Designing a minibinder against Bacillus thuringiensis pyruvate kinase

Our target is pyruvate kinase from Bacillus thuringiensis, possibly just one domain of it: ITEKDKKDIQFLLEENVDFIACSFVSKPSHIKEIRDFIEQYKETSPNVIAKIETMEAIENFQDICKEADGIMIARGDLGVELPYQCIPLLQKMMIQECNRTNTYVITATQMLQSMVDHSIPTRAEVTDVFQAVLDGTNAVMLSAESASGEHPIESVRTLRLVSEFAEHVKKDGPFAMKDVLQLLRESLDE

We start from this 63-residue minibinder: MIEEIKEALKRAEELKAYIDGDKDSDDTVTILVEPTKNGELIVHPVIDLDPEKVAEVLNKSSN

Co-folded model of the target and the binder:
Amino acid sequence: ITEKDKKDIQFLLEENVDFIACSFVSKPSHIKEIRDFIEQYKETSPNVIAKIETMEAIENFQDICKEADGIMIARGDLGVELPYQCIPLLQKMMIQECNRTNTYVITATQMLQSMVDHSIPTRAEVTDVFQAVLDGTNAVMLSAESASGEHPIESVRTLRLVSEFAEHVKKDGPFAMKDVLQLLRESLDE
Amino acid sequence: MIEEIKEALKRAEELKAYIDGDKDSDDTVTILVEPTKNGELIVHPVIDLDPEKVAEVLNKSSN
Repeated sequence: ITEKDKKDIQFLLEENVDFIACSFVSKPSHIKEIRDFIEQYKETSPNVIAKIETMEAIENFQDICKEADGIMIARGDLGVELPYQCIPLLQKMMIQECNRTNTYVITATQMLQSMVDHSIPTRAEVTDVFQAVLDGTNAVMLSAESASGEHPIESVRTLRLVSEFAEHVKKDGPFAMKDVLQLLRESLDE
Repeated sequence: MIEEIKEALKRAEELKAYIDGDKDSDDTVTILVEPTKNGELIVHPVIDLDPEKVAEVLNKSSN
């Protein structure tokens, strides 16, 4: 922990922030160090989210889950270290483990990225959100670029729309085609 | 710089307030801050799909 890290944490403890993410967490001791520092300064402990962005973090995943308040799947950073075709599998397996252990999990990086400039998502982006929900994610992260782009409200509404539909599918699927037609009818009416 | 971070937090709070004012919304928006190795603090709104789960997490942090 640097002196700048300490100053930043103290500042954030005074602001209305729900989560503080810890970058390059590879061992549970990295989480414990941050938590121990925070506890010196405040009666309440802020929520500490571990960013999973390295192979070592994956190797220590279960122990990191025990120390952190939640997990962020940093798909962009993982894609730098690992072959990109592996990322969907890693996403699915990490979410599955978080669900098994009742650990809060956020799927992150480039969700609905094109909506910085466009009012509707691409088909790939819809699939990305849909699949993260089917995998069991507790949350999806809107990038800072999307929050500051031309269509922040449409981005959130798109996340809700796709997520609510996907949750319905996850809960009640698999479907016969006539059941799919009924779901489509309901979406068109409401 | 602290001033840049305060501006980013203000924008995230404005988005959160706007979304919370949307009566068609069931979702919860939380604010996550990410310190980077470059010394930046990046502010992210997080869309929580499971309000009961996020409430559980936030309550446990108050121990």

The site centres on largely hydrophobic target strands, including F19 to C22 and A139 to L142, with helices around them. The binder pairs a strand with each of those two stretches. Its first helix lies against target F11 and I153, and its second against target F19 and Y104.

Every structure and outcome here comes from computation, with nothing measured in the lab. Each step makes several swaps in the parent sequence, meaning the best binder so far.

Step 1. We begin with D24M, D27E, V43L and N63L, and the design underperforms in silico. Binder D24 and N63 have no steady partners, and V43 only grazes the target. Glutamate at binder position 27 keeps a negative charge where the parent already has one near target E164. The variant cannot be placed reliably, so the cause stays open. We keep the starting sequence.

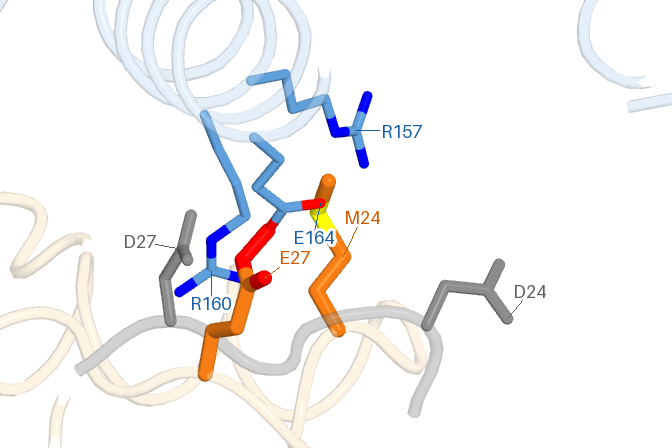
D27E and D24M, with old side chains gray, new ones orange, and target R157, R160 and E164 blue. These views use one predicted model apiece and draw its polar contacts as dashes; only those that persist from model to model count as bonds in the text.

Step 2. With I2K and I47L, the modelled interface improves. Binder K2 still rests on target F11. Binder L47 keeps the backbone hydrogen bond to target V140 and the packing against V140 and L159, and now reaches R160 too. Leucine branches farther from the backbone than isoleucine, which may suit this spot, though neither swap is tested alone. Both enter the parent sequence.

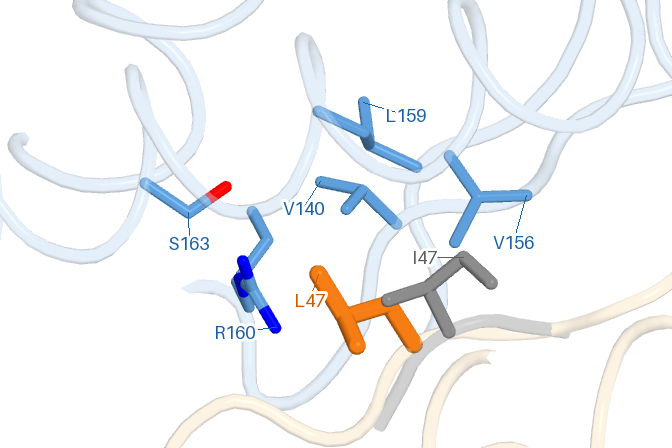
I47L among target V140, L159 and R160.

Step 3. L32R and L49F send computed binding sharply down. In the parent, binder L32 sits against target F19, A21 and I49, an oily patch that probably accommodates a charge poorly. Binder L49 fits against target V133, T137 and N138, where a ring might be crowded. No dependable pose emerges to check either idea, and we drop both swaps.

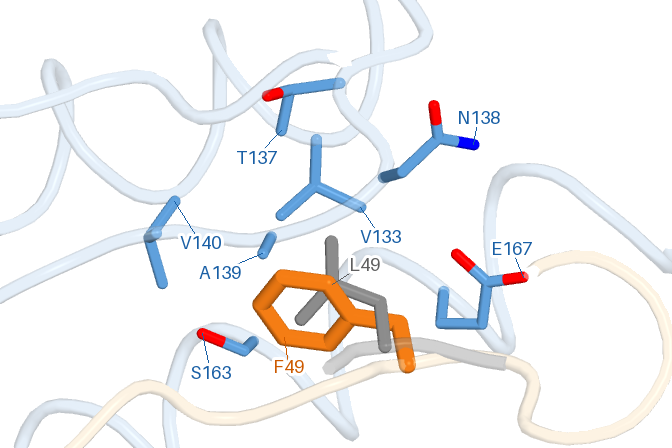
L49F beside target V133, T137 and N138.

Step 4. Next come I31M and L58F, and the design ranks lower. Binder M31 preserves the backbone bonds to target D18 and F19. Binder F58 still touches target F19 and Y104 and adds N47, while binder K60 loses a hydrogen bond. These contacts offer no clear explanation. The parent sequence stands.

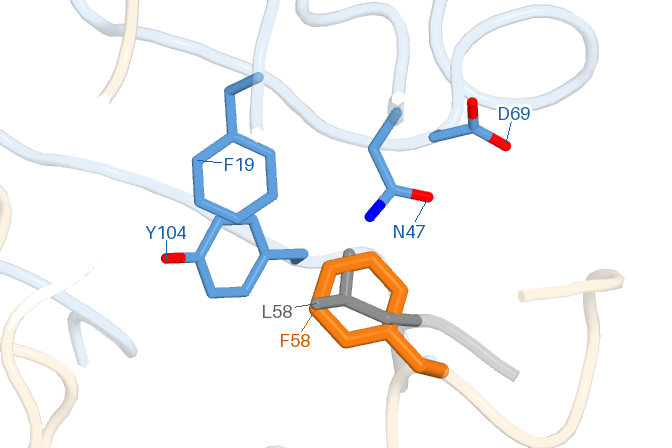
L58F with target F19, N47 and Y104.

Step 5. Under R11Y, E34K, D50L and L58E, the modelled interface deteriorates badly, and the binder adopts a different pose. Binder E34 forms a salt bridge with target K51 in the parent, whereas K34 ends up against target Y104. Binder E58 loses the leucine's contacts with target F19 and Y104. Reversing one charge and adding another at an aromatic surface plausibly outweigh the new hydrogen bond from binder Y11 to target E15. Nothing carries forward.

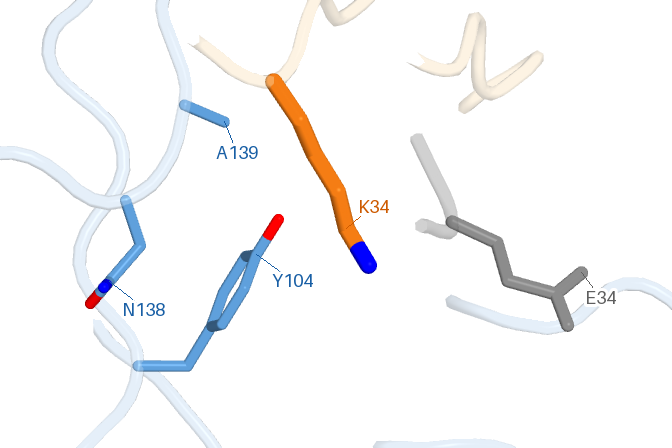
E34K with target Y104, N138 and A139, the old binder overlaid on the new pose.

Step 6. S25Q and I31Y together are expected to hurt greatly. In the parent, binder S25 only brushes target R160 and E164, and binder I31 bonds through its backbone to target D18 and F19. A bulky tyrosine could disturb that strand pairing, but the variant's placement is too uncertain to tell. We discard the pair.

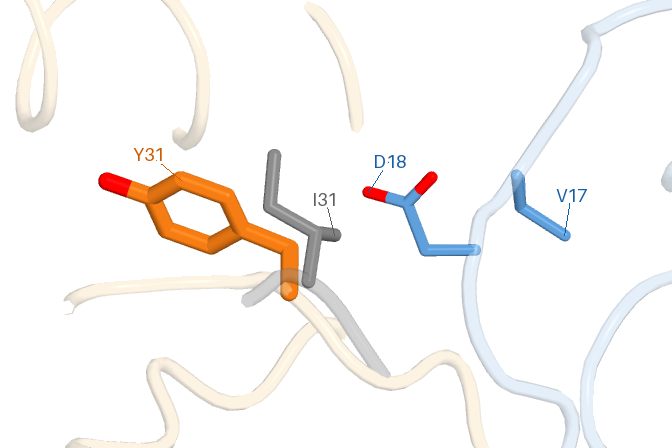
I31Y next to target V17 and D18.

Step 7. The design with D27S and P45V outperforms its parent in silico. Binder D27 holds a negative charge near target E164, whereas the small, neutral serine hydrogen-bonds to both E164 and R160. Trading repulsion for hydrogen bonds is a plausible benefit. Binder V45 may also contribute, keeping the backbone bond to target L142 while its packing shifts to S146. Elsewhere, binder K6 gains a salt bridge to target E15. We adopt both swaps.

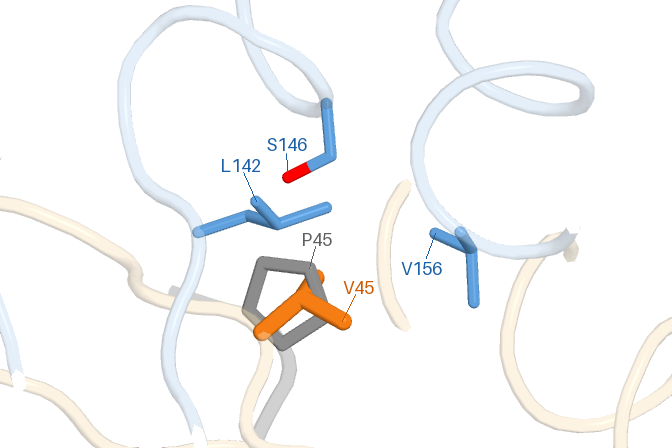
P45V with target L142, S146 and V156.

Step 8. P35L, L41I, K53E and V54A leave computed binding about level. Unlike proline, binder L35 has a backbone NH to donate, and it pairs with target A21 and S23. However, binder I41 loses the leucine's hold on target F11 and L12, and binder position 53 gives up its hydrogen bond to target N102. Gains and losses may cancel. The parent sequence is unchanged.

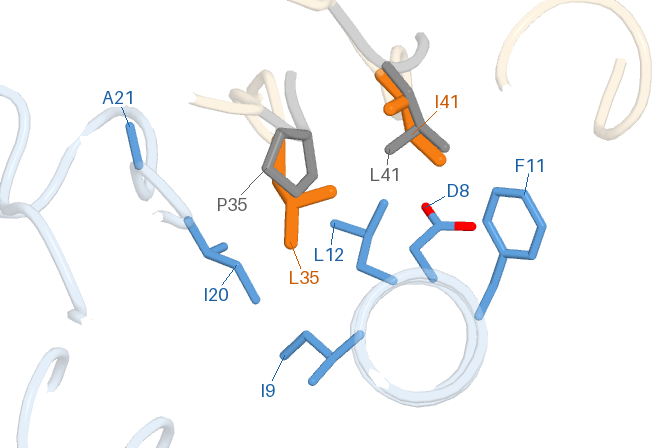
P35L and L41I among target D8, I9, F11, L12 and I20.

Step 9. With K2L, L32E, D48F and L58H, the design ranks far lower and has no trustworthy pose. The parent's L32 nestles among target F19, I20, A21, I49 and M72, so glutamate there would probably bury a charge. Binder D48 also has a hydrogen bond to target Y104 that a phenylalanine side chain cannot make. We cannot separate the four effects, and we keep none of the swaps.

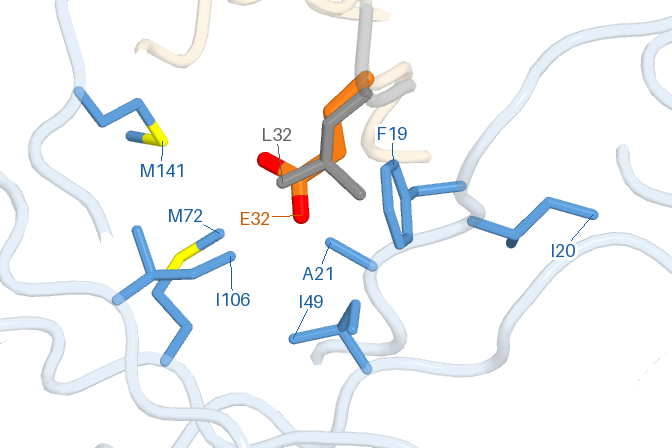
L32E surrounded by target F19, A21, I49 and M72.

Step 10. L9I and V33A bring computed binding down. Binder I9 touches target E15 but no longer V17. Binder A33 retains the valine's backbone bonds and its neighbours, target L12 and V17, though with less side chain to offer them. Thinner hydrophobic packing is a reasonable reading. We stay with the parent.

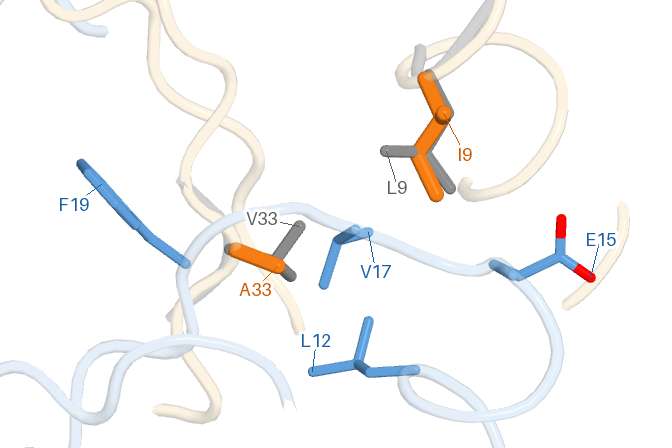
V33A and L9I near target L12, E15 and V17.

Step 11. The combination of L9A, I31K, V46Y and L47A underperforms severely in silico. In the parent, binder L9 covers target E15 and V17, and binder L47 covers target V140, L159 and R160. Alanines would remove much of that packing, and tyrosine may be too large where binder V46 meets target I106 and M141. Without a credible pose, this remains inference. All four are set aside.

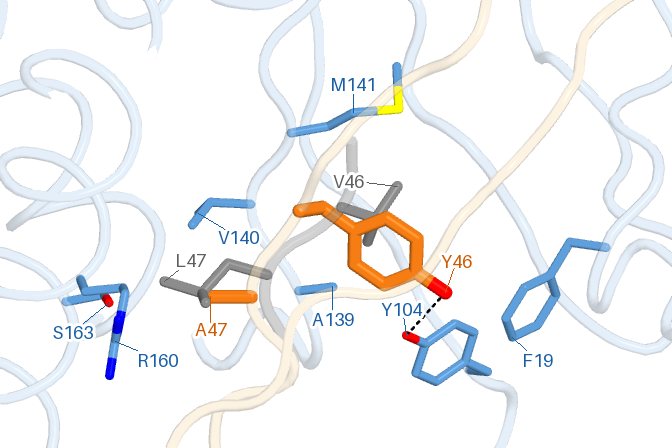
V46Y and L47A with target V140, M141 and R160.

Step 12. Y18F, K37H, L49V and V54E are expected to hurt as a group. Lacking a hydroxyl, binder F18 loses the hydrogen bond to target R157, and binder S27 loses its bonds to target R160. Binder V49 keeps the leucine's partners, while binder E54 brings a charge against target Y104. The lost bonds or that charge may be responsible. Our parent remains.

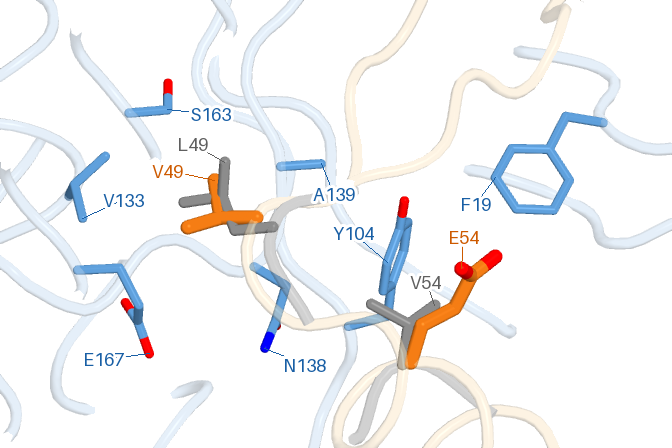
L49V and V54E with target Y104, V133 and N138.

Step 13. After D26K, P35I, V46S and V57I, computed binding goes up. Binder I35 pairs its backbone with target A21 and S23 and tucks against I9, L12 and I20. Leucine does likewise in step 8 without a net gain, so the accompanying swaps may matter. Binder I57 adds target T103 to its contacts. These gains apparently outweigh binder S46 losing target I106 and binder K26 approaching the positive target K171. All four join the parent sequence.

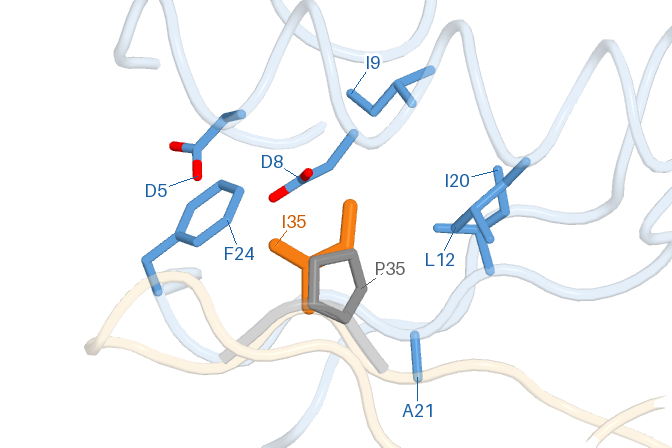
P35I among target I9, L12, I20 and A21.

Step 14. With D20N, S27F, I35V and L47I, the modelled interface deteriorates. Binder F27 lies along the target helix but forfeits serine's hydrogen bonds to R160 and E164 there. The shorter binder V35 keeps its backbone pairing, yet touches target F24 instead of I9, L12 and I20. Either loss could explain the drop. We retain the parent.

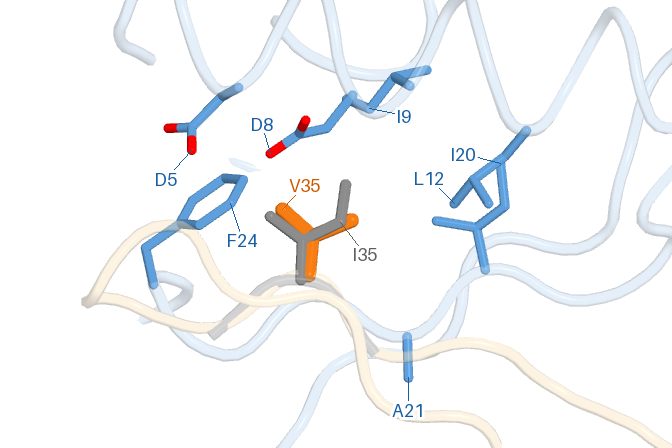
I35V with target I9, L12, I20 and F24.

Step 15. L9I and V33A return on the current parent, and the design again ranks lower. This time binder I9 keeps target V17 while binder A33 loses it, and the salt bridge from binder K6 to target E15 disappears. Both attempts reduce contact with target V17, which suggests that covering it matters. Neither swap is kept.

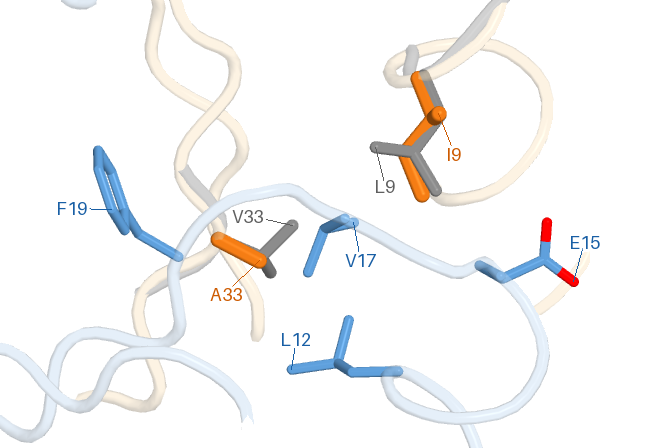
V33A and L9I beside target L12, E15, V17 and F19.

The best design comes from step 13 and ranks far higher than the start, with a confidently predicted interface. It carries I2K, D26K, D27S, P35I, P45V, V46S, I47L and V57I: MKEEIKEALKRAEELKAYIDGDKDSKSTVTILVEITKNGELIVHVSLDLDPEKVAEILNKSSN

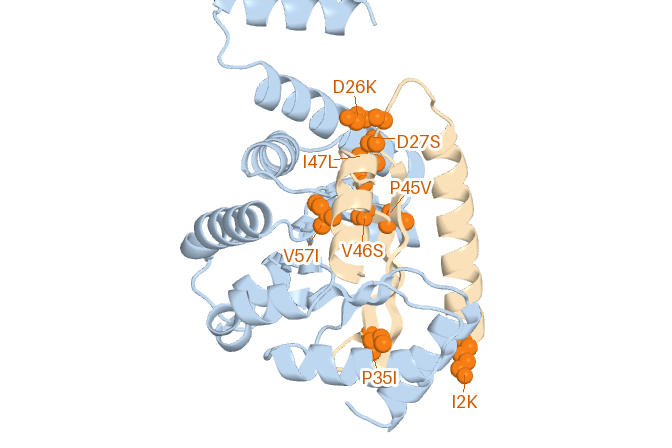
The final complex, with the target pale blue, the binder pale orange, and side chains changed from the start as orange spheres.

So what does this target want? The predictions favor backbone pairing along both binder strands: positions 33 and 35 with target F19, A21 and S23, and positions 45, 47 and neighbouring 49 with target L142, V140 and N138. Around that frame they favor aliphatic side chains large enough to cover the hydrophobic surface, as with binder L9, L32, V33, I35, L47, L49, I57 and L58. The preferred polar partners are binder S27 for target R160 and E164, binder Y18 for target R157, and binder E34 for target K51.

Because the swaps come in groups, each individual preference is an inference. With that caution, the predictions argue against a charge at binder position 32, lysine at 34, glutamate at 58, an acid or aromatic ring at 27, and shrinking the side chains at 33, 35 or 47.